Researcher: The target is an HPt domain-containing protein from Cyanobacteriota, possibly just one domain of it. What is its site like?

Modeller: It combines helical surfaces with loop residues near both ends of the chain. Every structure and binding outcome here is computed, with nothing measured.

Researcher: The target sequence is: MVRLIVESQLYLYLLSKSDFFSADRSLEIHVELDRLHEVSLGQVELQRELLQTLIEVIQVNLDTIQYALETRDCVTLARCAHQIKGASANVGVPSVQAIAAELECRAIAQNLSDTADLLAALKNQELGLYVFIANHLSE

The starting nanobody, numbered sequentially along its chain, is: EVQLVESGGGLVQPGGSLTLSCAASGFTFSILPMAWYRQAPGKKRELVAFITSAGRIAYMDSVKGRFTISRDNAKNSVYLQMNSLRAEDTAVYYCAAFGRGLRGYSWGQGTLVTVSS

In silico complex, binder last:
């Protein structure tokens, strides 16, 4: 069961827990509904398009990030993480934004240890965004 | 024209099993995520299971461990294996496609699953 608290300030602090699971893990994403509504002018079709665009930005950059990690290309890694961070902030998905910001920070510092967890987290956010659209924006 | 045709519904006893099928045509099936939804009388349609084109899967909590979504790209088909059925699983089940070439999701006509003693 996903519970949404309607007060706008409480939106900023609640994770929108999904009643959905991938393997044994709950899919959790945080969508800032006030921001999404603002940039979409309250139109559900535009909300779907904006979130689908974010998914595509994640998908394209994840492939590049994986290759950059294999080749230790921190400049490319930082650029890809920066793109995901910016796209997620614009649409209002702070859970993706936070993961992308951490990945960017590590790339700039040239400290690529433990980035496999961040990659896995981004993949789970991608699936969670699909589920969010399918469950909340299907009409 | 996009078409999604669900089949396999029926009447089963609690604890029973059913396999739902969905045949898809009119779009590039292999590159789109697919989903199963259900709608019980008087309730909103709800997402049951989701599968990406890469085969990543999500289930709603109440069906996790009992239902299995799968896809066969060669047959343009998606399936829902339903085990350990309960009365609350009674609903019309819908197959849906998700992608930019569609105006949101496309829905089939649905297939009725009734779980009753």
């Amino acid at each position: 069961m996903v519970r949404l608290i309607v007060e706008s300030q409480l939106y900023l602090y609640l994770l929108s827990k999904s009643d959905f699971f991938s393997a044994d893990r709950s899919l959790e994403i945080h969508v800032e509904l006030d921001r999404l509504h603002e940039v979409s002018l309250g139109q559900v079709e535009l909300q779907r398009e904006l979130l689908q665009t974010l998914i595509e930005v994640i998908q394209v950059n994840l492939d590049t990030i994986q290759y950059a990690l294999e080749t230790r290309d921190c400049v490319t890694l930082a650029r890809c993480a920066h793109q995901i961070k910016g796209a997620s902030a614009n649409v209002g998905v702070p859970s993706v934004q936070a993961i992308a910001a951490e990945l960017e920070c590590r790339a700039i510092a040239q400290n690529l240890s433990d980035t496999a967890d961040l990659l896995a987290a981004l993949k789970n956010q991608e699936l969670g965004l699909y589920v969010f659209i399918a469950n909340h924006l299907s009409e | 024209e996009v078409q999604l045709v669900e089949s396999g519904g029926g009447l089963v006893q609690p604890g029973g099993s059913l396999t739902l099928s969905c045949a898809a045509s009119g779009f590039t099936f292999s590159i789109l995520p697919m989903a199963w939804y259900r709608q019980a009388p008087g309730k909103k349609r709800e997402l049951v299971a989701f599968i990406t084109s890469a085969g990543r899967i999500a289930y709603m909590d109440s069906v996790k461990g009992r239902f299995t979504i799968s896809r066969d790209n060669a047959k343009n088909s998606v399936y829902l294996q339903m085990n350990s059925l309960r009365a609350e699983d009674t609903a019309v089940y819908y197959c849906a496609a998700f992608g930019r070439g569609l105006r949101g999701y496309s829905w089939g006509q649905g297939t009725l699953v009734t779980v009753s003693s």

In the binder's CDR2, R56 rests against target K123 and hydrogen-bonds to N124. What does R56Y do?

Modeller: It ranks far lower than the start, which remains the running best. No reliable pose emerges, so I can only suggest that a rigid ring fits this polar spot badly.

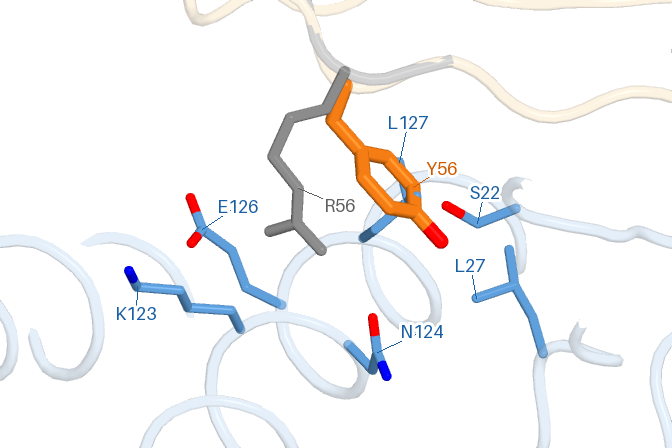
R56Y is overlaid on the earlier pose near target K123, N124 and L127, with the old side chain gray, the new one orange and target residues blue. Each close-up shows one of several predicted models, with close polar atoms joined by dashes; the text counts only contacts that most of the models share.

Researcher: And R56Q, replacing the same arginine beside target K123 and N124?

Modeller: That is also a far poorer predicted binder, with no dependable placement, so R56 stays. Being polar and able to hydrogen-bond is apparently not enough here.

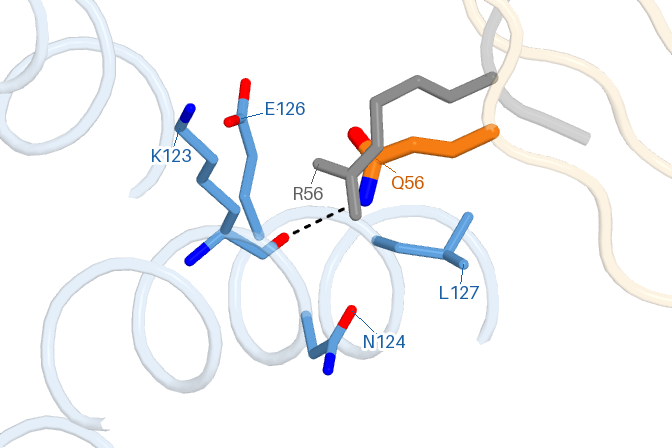
R56Q is shown with target K123, N124, E126 and L127.

Researcher: Binder Y59, also in CDR2, makes a backbone-to-backbone hydrogen bond with target F21. How does Y59N fare?

Modeller: It ranks higher and becomes the running best. The backbone bond persists, while binder Y37 stops packing against target A134 and binder R100 loses its links to target E49 and T53. These contacts don't explain the gain.

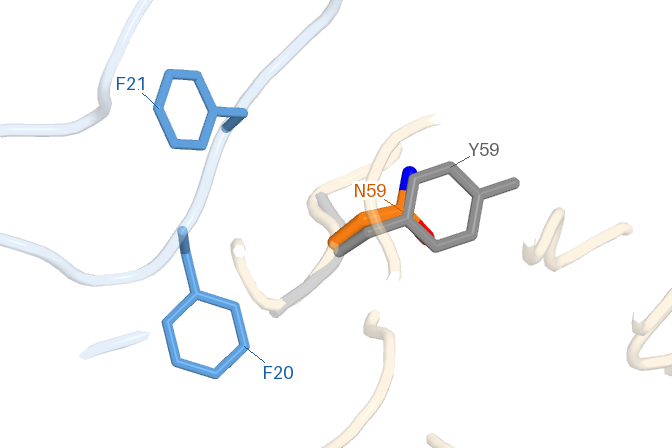
Y59N appears beside target F20 and F21.

Researcher: T52 in CDR2 lies against target Y130. What about T52F?

Modeller: The variant ranks far lower, and T52 is kept. Its pose is uncertain, but a phenyl ring may be too large for the space threonine occupies against the helix.

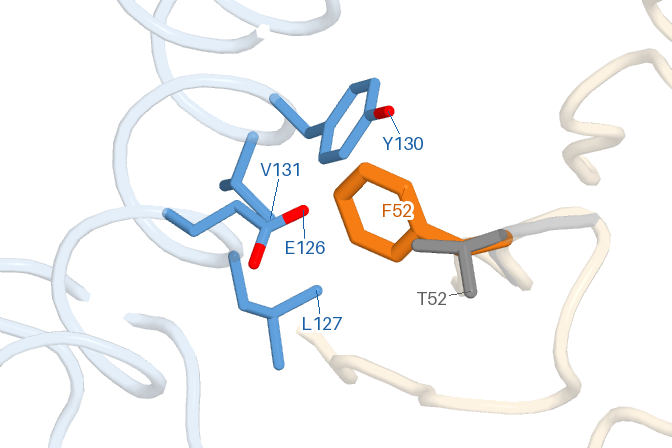
T52F is superimposed on the earlier pose with target E126, L127, Y130 and V131.

Researcher: P33 in CDR1 also touches target Y130. What happens with P33Q?

Modeller: It gives a better predicted binder and joins N59 in the running best. Glutamine still meets Y130, and binder F98 in CDR3 trades contact with target A134 for Q52, Y130 and I133. Replacing the rigid proline may let the neighbouring loops settle more closely around Y130.

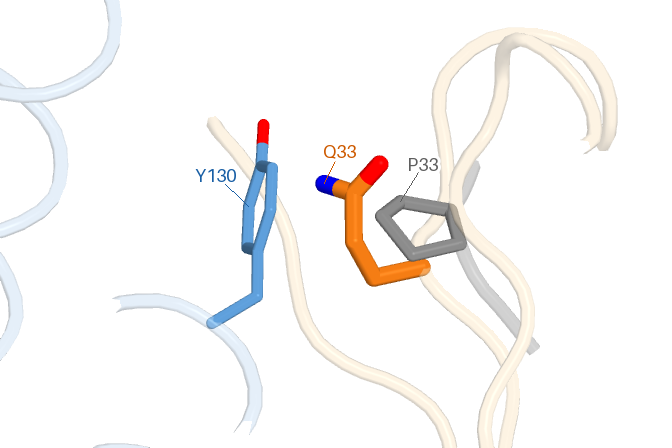
P33Q is drawn with target Y130.

Researcher: R100 in CDR3 lies against target Q52 and E56, hydrogen-bonds to T53 and forms a salt bridge with E56. How does R100G compare?

Modeller: It ranks far lower, so arginine stays. Glycine makes no lasting target contact. Binder Q33 gains a hydrogen bond to target Y130, but binder L47, F50 and I57 lose contacts with target F20, A134 and S22, respectively. The likely cost is removing a long, positive side chain from an acidic partner.

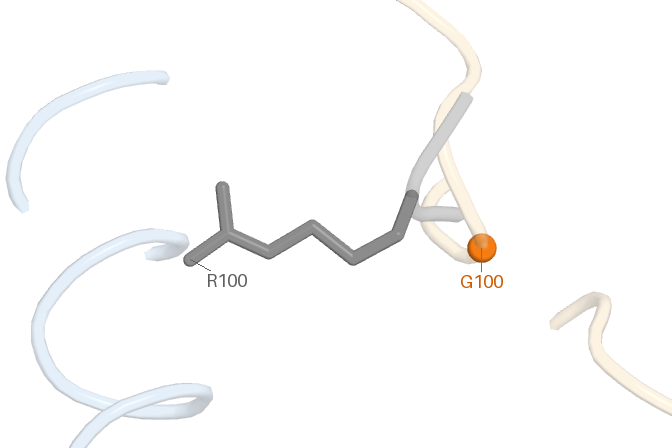
R100G is shown with the old binder laid onto the new pose and no target residue near enough to draw.

Researcher: Binder N59 bonds to the backbone of target F21, and G99 in CDR3 only grazes target Q52. What does N59Y/G99A give?

Modeller: A poorer predicted binder, so neither mutation is kept. Y59 retains the backbone bond, while A99 has no consistent partner. Binder L102 picks up target Q52, Y130 and I133 as binder F98 loses Q52 and Y130. CDR3 seems to rearrange, but the loss can't be assigned to either mutation alone.

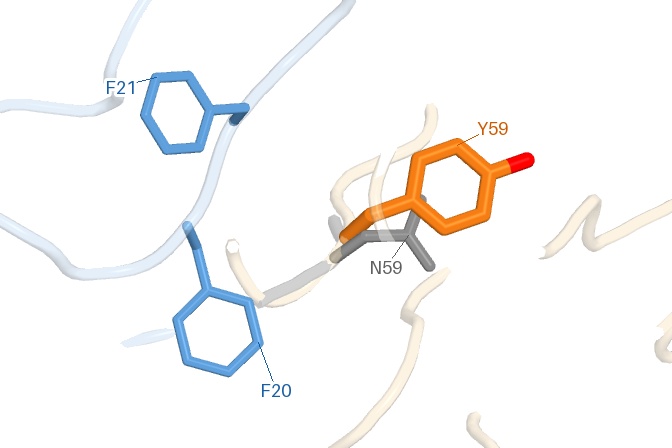
N59Y is pictured next to target F20 and F21.

Researcher: Y105 in CDR3 sits against target R48 and S138. What follows from Y105N?

Modeller: The variant ranks far below the running best and is dropped. Asparagine reaches only S138, the pose shifts, and binder L47 comes away from target F20 and A134. A large ring at 105 probably helps hold the binder's orientation.

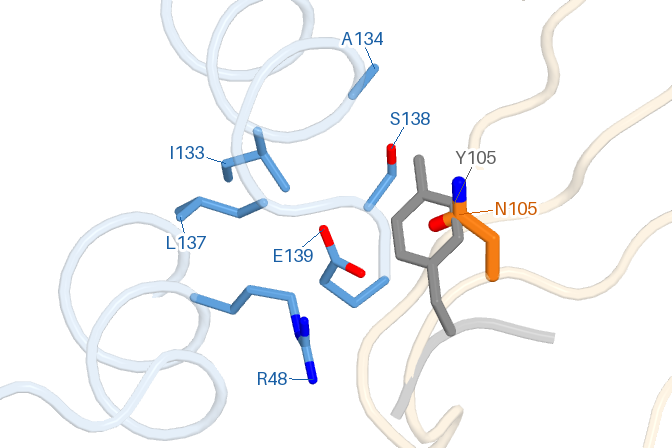
Y105N is shown among target R48, I133, A134 and S138.

Researcher: Take N59M/Y105F, changing the residue bonded to target F21 and the ring against target R48 and S138. Where does that rank?

Modeller: Higher, and both mutations enter the running best. M59 keeps the backbone bond, while F105 contacts target I133 and A134 as well as R48 and S138. Binder R45 gains a salt bridge with target E139, and binder K64 loses one with target D24. Without its hydroxyl, the ring may suit the nonpolar patch better, though this pair doesn't separate the two effects.

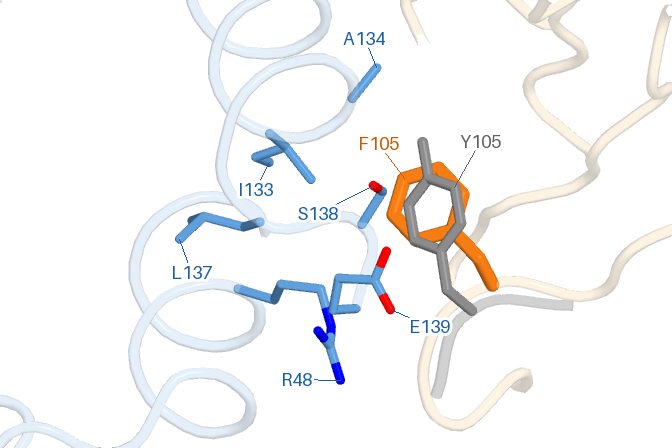
Y105F is drawn with target R48, I133, A134 and S138.

Researcher: Binder Q33 leans on target Y130, and the backbone of I57 in CDR2 hydrogen-bonds to target S22. What about Q33G/I57K?

Modeller: It is a poorer predicted binder and isn't carried forward. K57 preserves the bond to S22, but G33 no longer holds any contact. Lost packing against Y130 is a plausible cause, although the lysine could contribute.

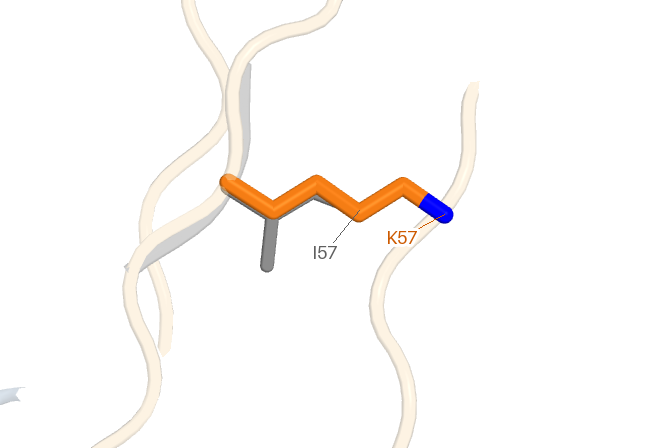
I57K appears with no target residue close enough to include.

Researcher: Binder M59 now supplies the backbone bond to target F21. What does M59Y do?

Modeller: It ranks about level, so M59 stays. The bond survives, presumably because it needs no particular side chain. Binder F50 gains target V131, while binder R45, A58 and D61 lose contacts with target E139, L127 and D19, respectively. Since methionine is dispensable, Y105F looks the likelier source of the earlier pair's gain.

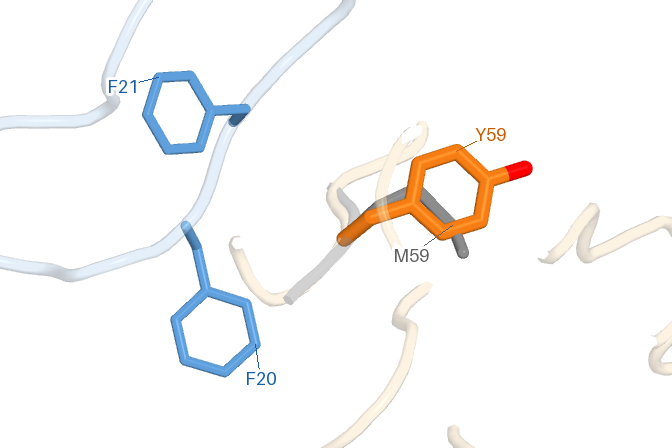
M59Y is shown alongside target F20 and F21.

Researcher: Binder R56 touches target K123 and L127 and hydrogen-bonds to N124 and the K123 backbone, while binder M59 pairs with target F21. How does R56D/M59Y fare?

Modeller: It is a comparable predicted binder, leaving the running best unchanged. Y59 keeps its backbone bond. D56 still touches L127 and forms a salt bridge with K123, though it sits near the like charge of target E126. With M59Y neutral alone, the charge reversal appears tolerated. The salt bridge may compensate in a way tyrosine and glutamine cannot, although those mutations belong to an earlier background.

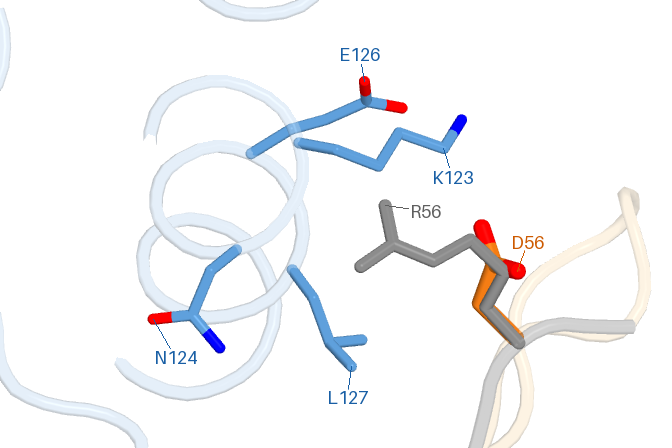
R56D is pictured with target K123, N124, E126 and L127.

Researcher: I31 in CDR1 has no persistent contact with the target. And I31T?

Modeller: The ranking is essentially unchanged, and I31 is retained. Threonine finds no steady partner either, which probably explains the tolerance. Salt bridges appear from binder K64 to target D24 and from binder R100 to target E49, without evident benefit.

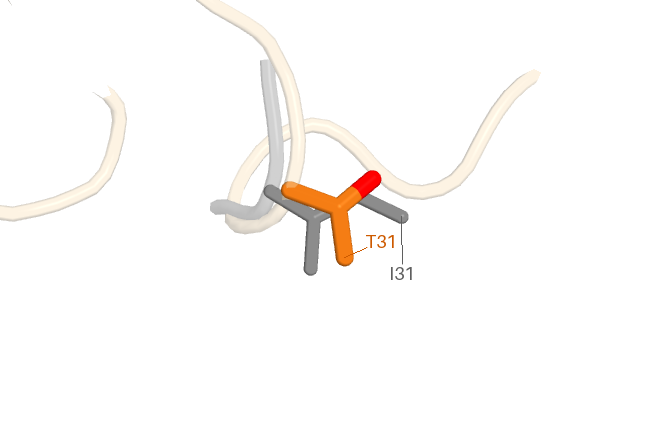
I31T is shown with no target residue within drawing range.

Researcher: What about Q33L/I57T, where the old residues touch target Y130 and bond to target S22, respectively?

Modeller: That variant ranks far lower and is set aside. With no trustworthy pose, contacts can't say why. Branched, nonpolar leucine may be a poor substitute for glutamine, but I57T could also be responsible.

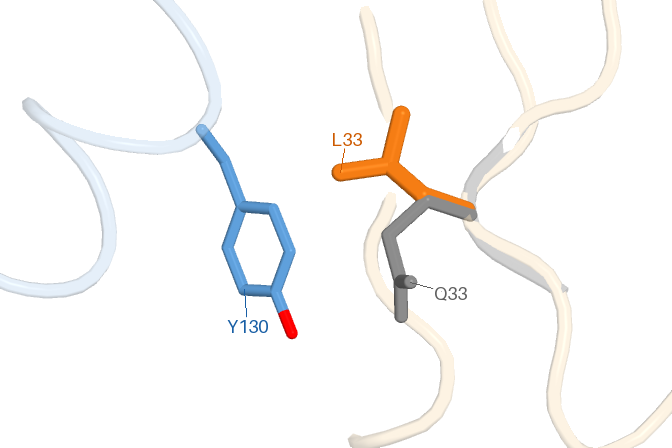
Q33L is overlaid on the earlier pose beside target Y130.

Researcher: And Q33Y alone, replacing that glutamine against target Y130?

Modeller: It is a far poorer predicted binder, so Q33 remains. Tyrosine packs against Y130 and hydrogen-bonds to target Q59 and Y130, while binder D61 loses its packing with target D19. The contacts don't account for so large a drop, though the ring's bulk may be hard to accommodate.

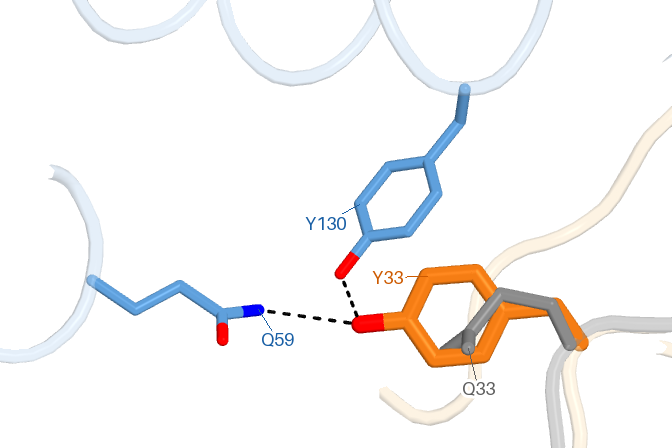
Q33Y is drawn with target Q59 and Y130.

Researcher: Which design ranks highest overall?

Modeller: The one carrying P33Q/Y59M/Y105F, a far better predicted binder than the start, with a confidently modelled interface. Its sequence is: EVQLVESGGGLVQPGGSLTLSCAASGFTFSILQMAWYRQAPGKKRELVAFITSAGRIAMMDSVKGRFTISRDNAKNSVYLQMNSLRAEDTAVYYCAAFGRGLRGFSWGQGTLVTVSS

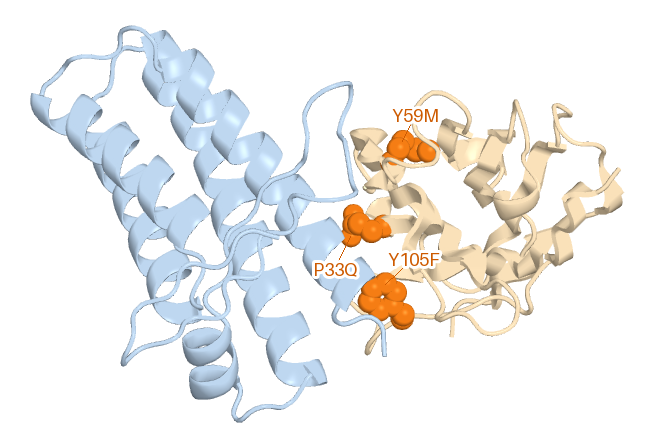
The whole final complex shows the target in pale blue and the binder in pale orange, with the side chains changed by P33Q/Y59M/Y105F as orange spheres.

Researcher: What does this target want from a binder?

Modeller: The predictions favor surrounding target Y130 with binder Q33, F50, T52 and F98, using a flexible polar side chain at 33 and a small one at 52. In CDR3, they favor arginine at 100 for target E56 and an aromatic ring at 105, probably best as phenylalanine, against target R48, I133, A134 and S138.

Binder positions 57, 59 and 61 hold the target loop from D19 to S22 through backbone hydrogen bonds, while framework L47 and M60 cover target F20. Several side chains preserve the bond at 59, though they don't always rank equally. Binder position 56 seems to suit a charged residue that engages target K123, either arginine or aspartate.

The predictions argue against large rings at 33 or 52, tyrosine or glutamine at 56, glycine at 100 and asparagine at 105. Extra hydrogen bonds or salt bridges alone don't ensure a better predicted binder.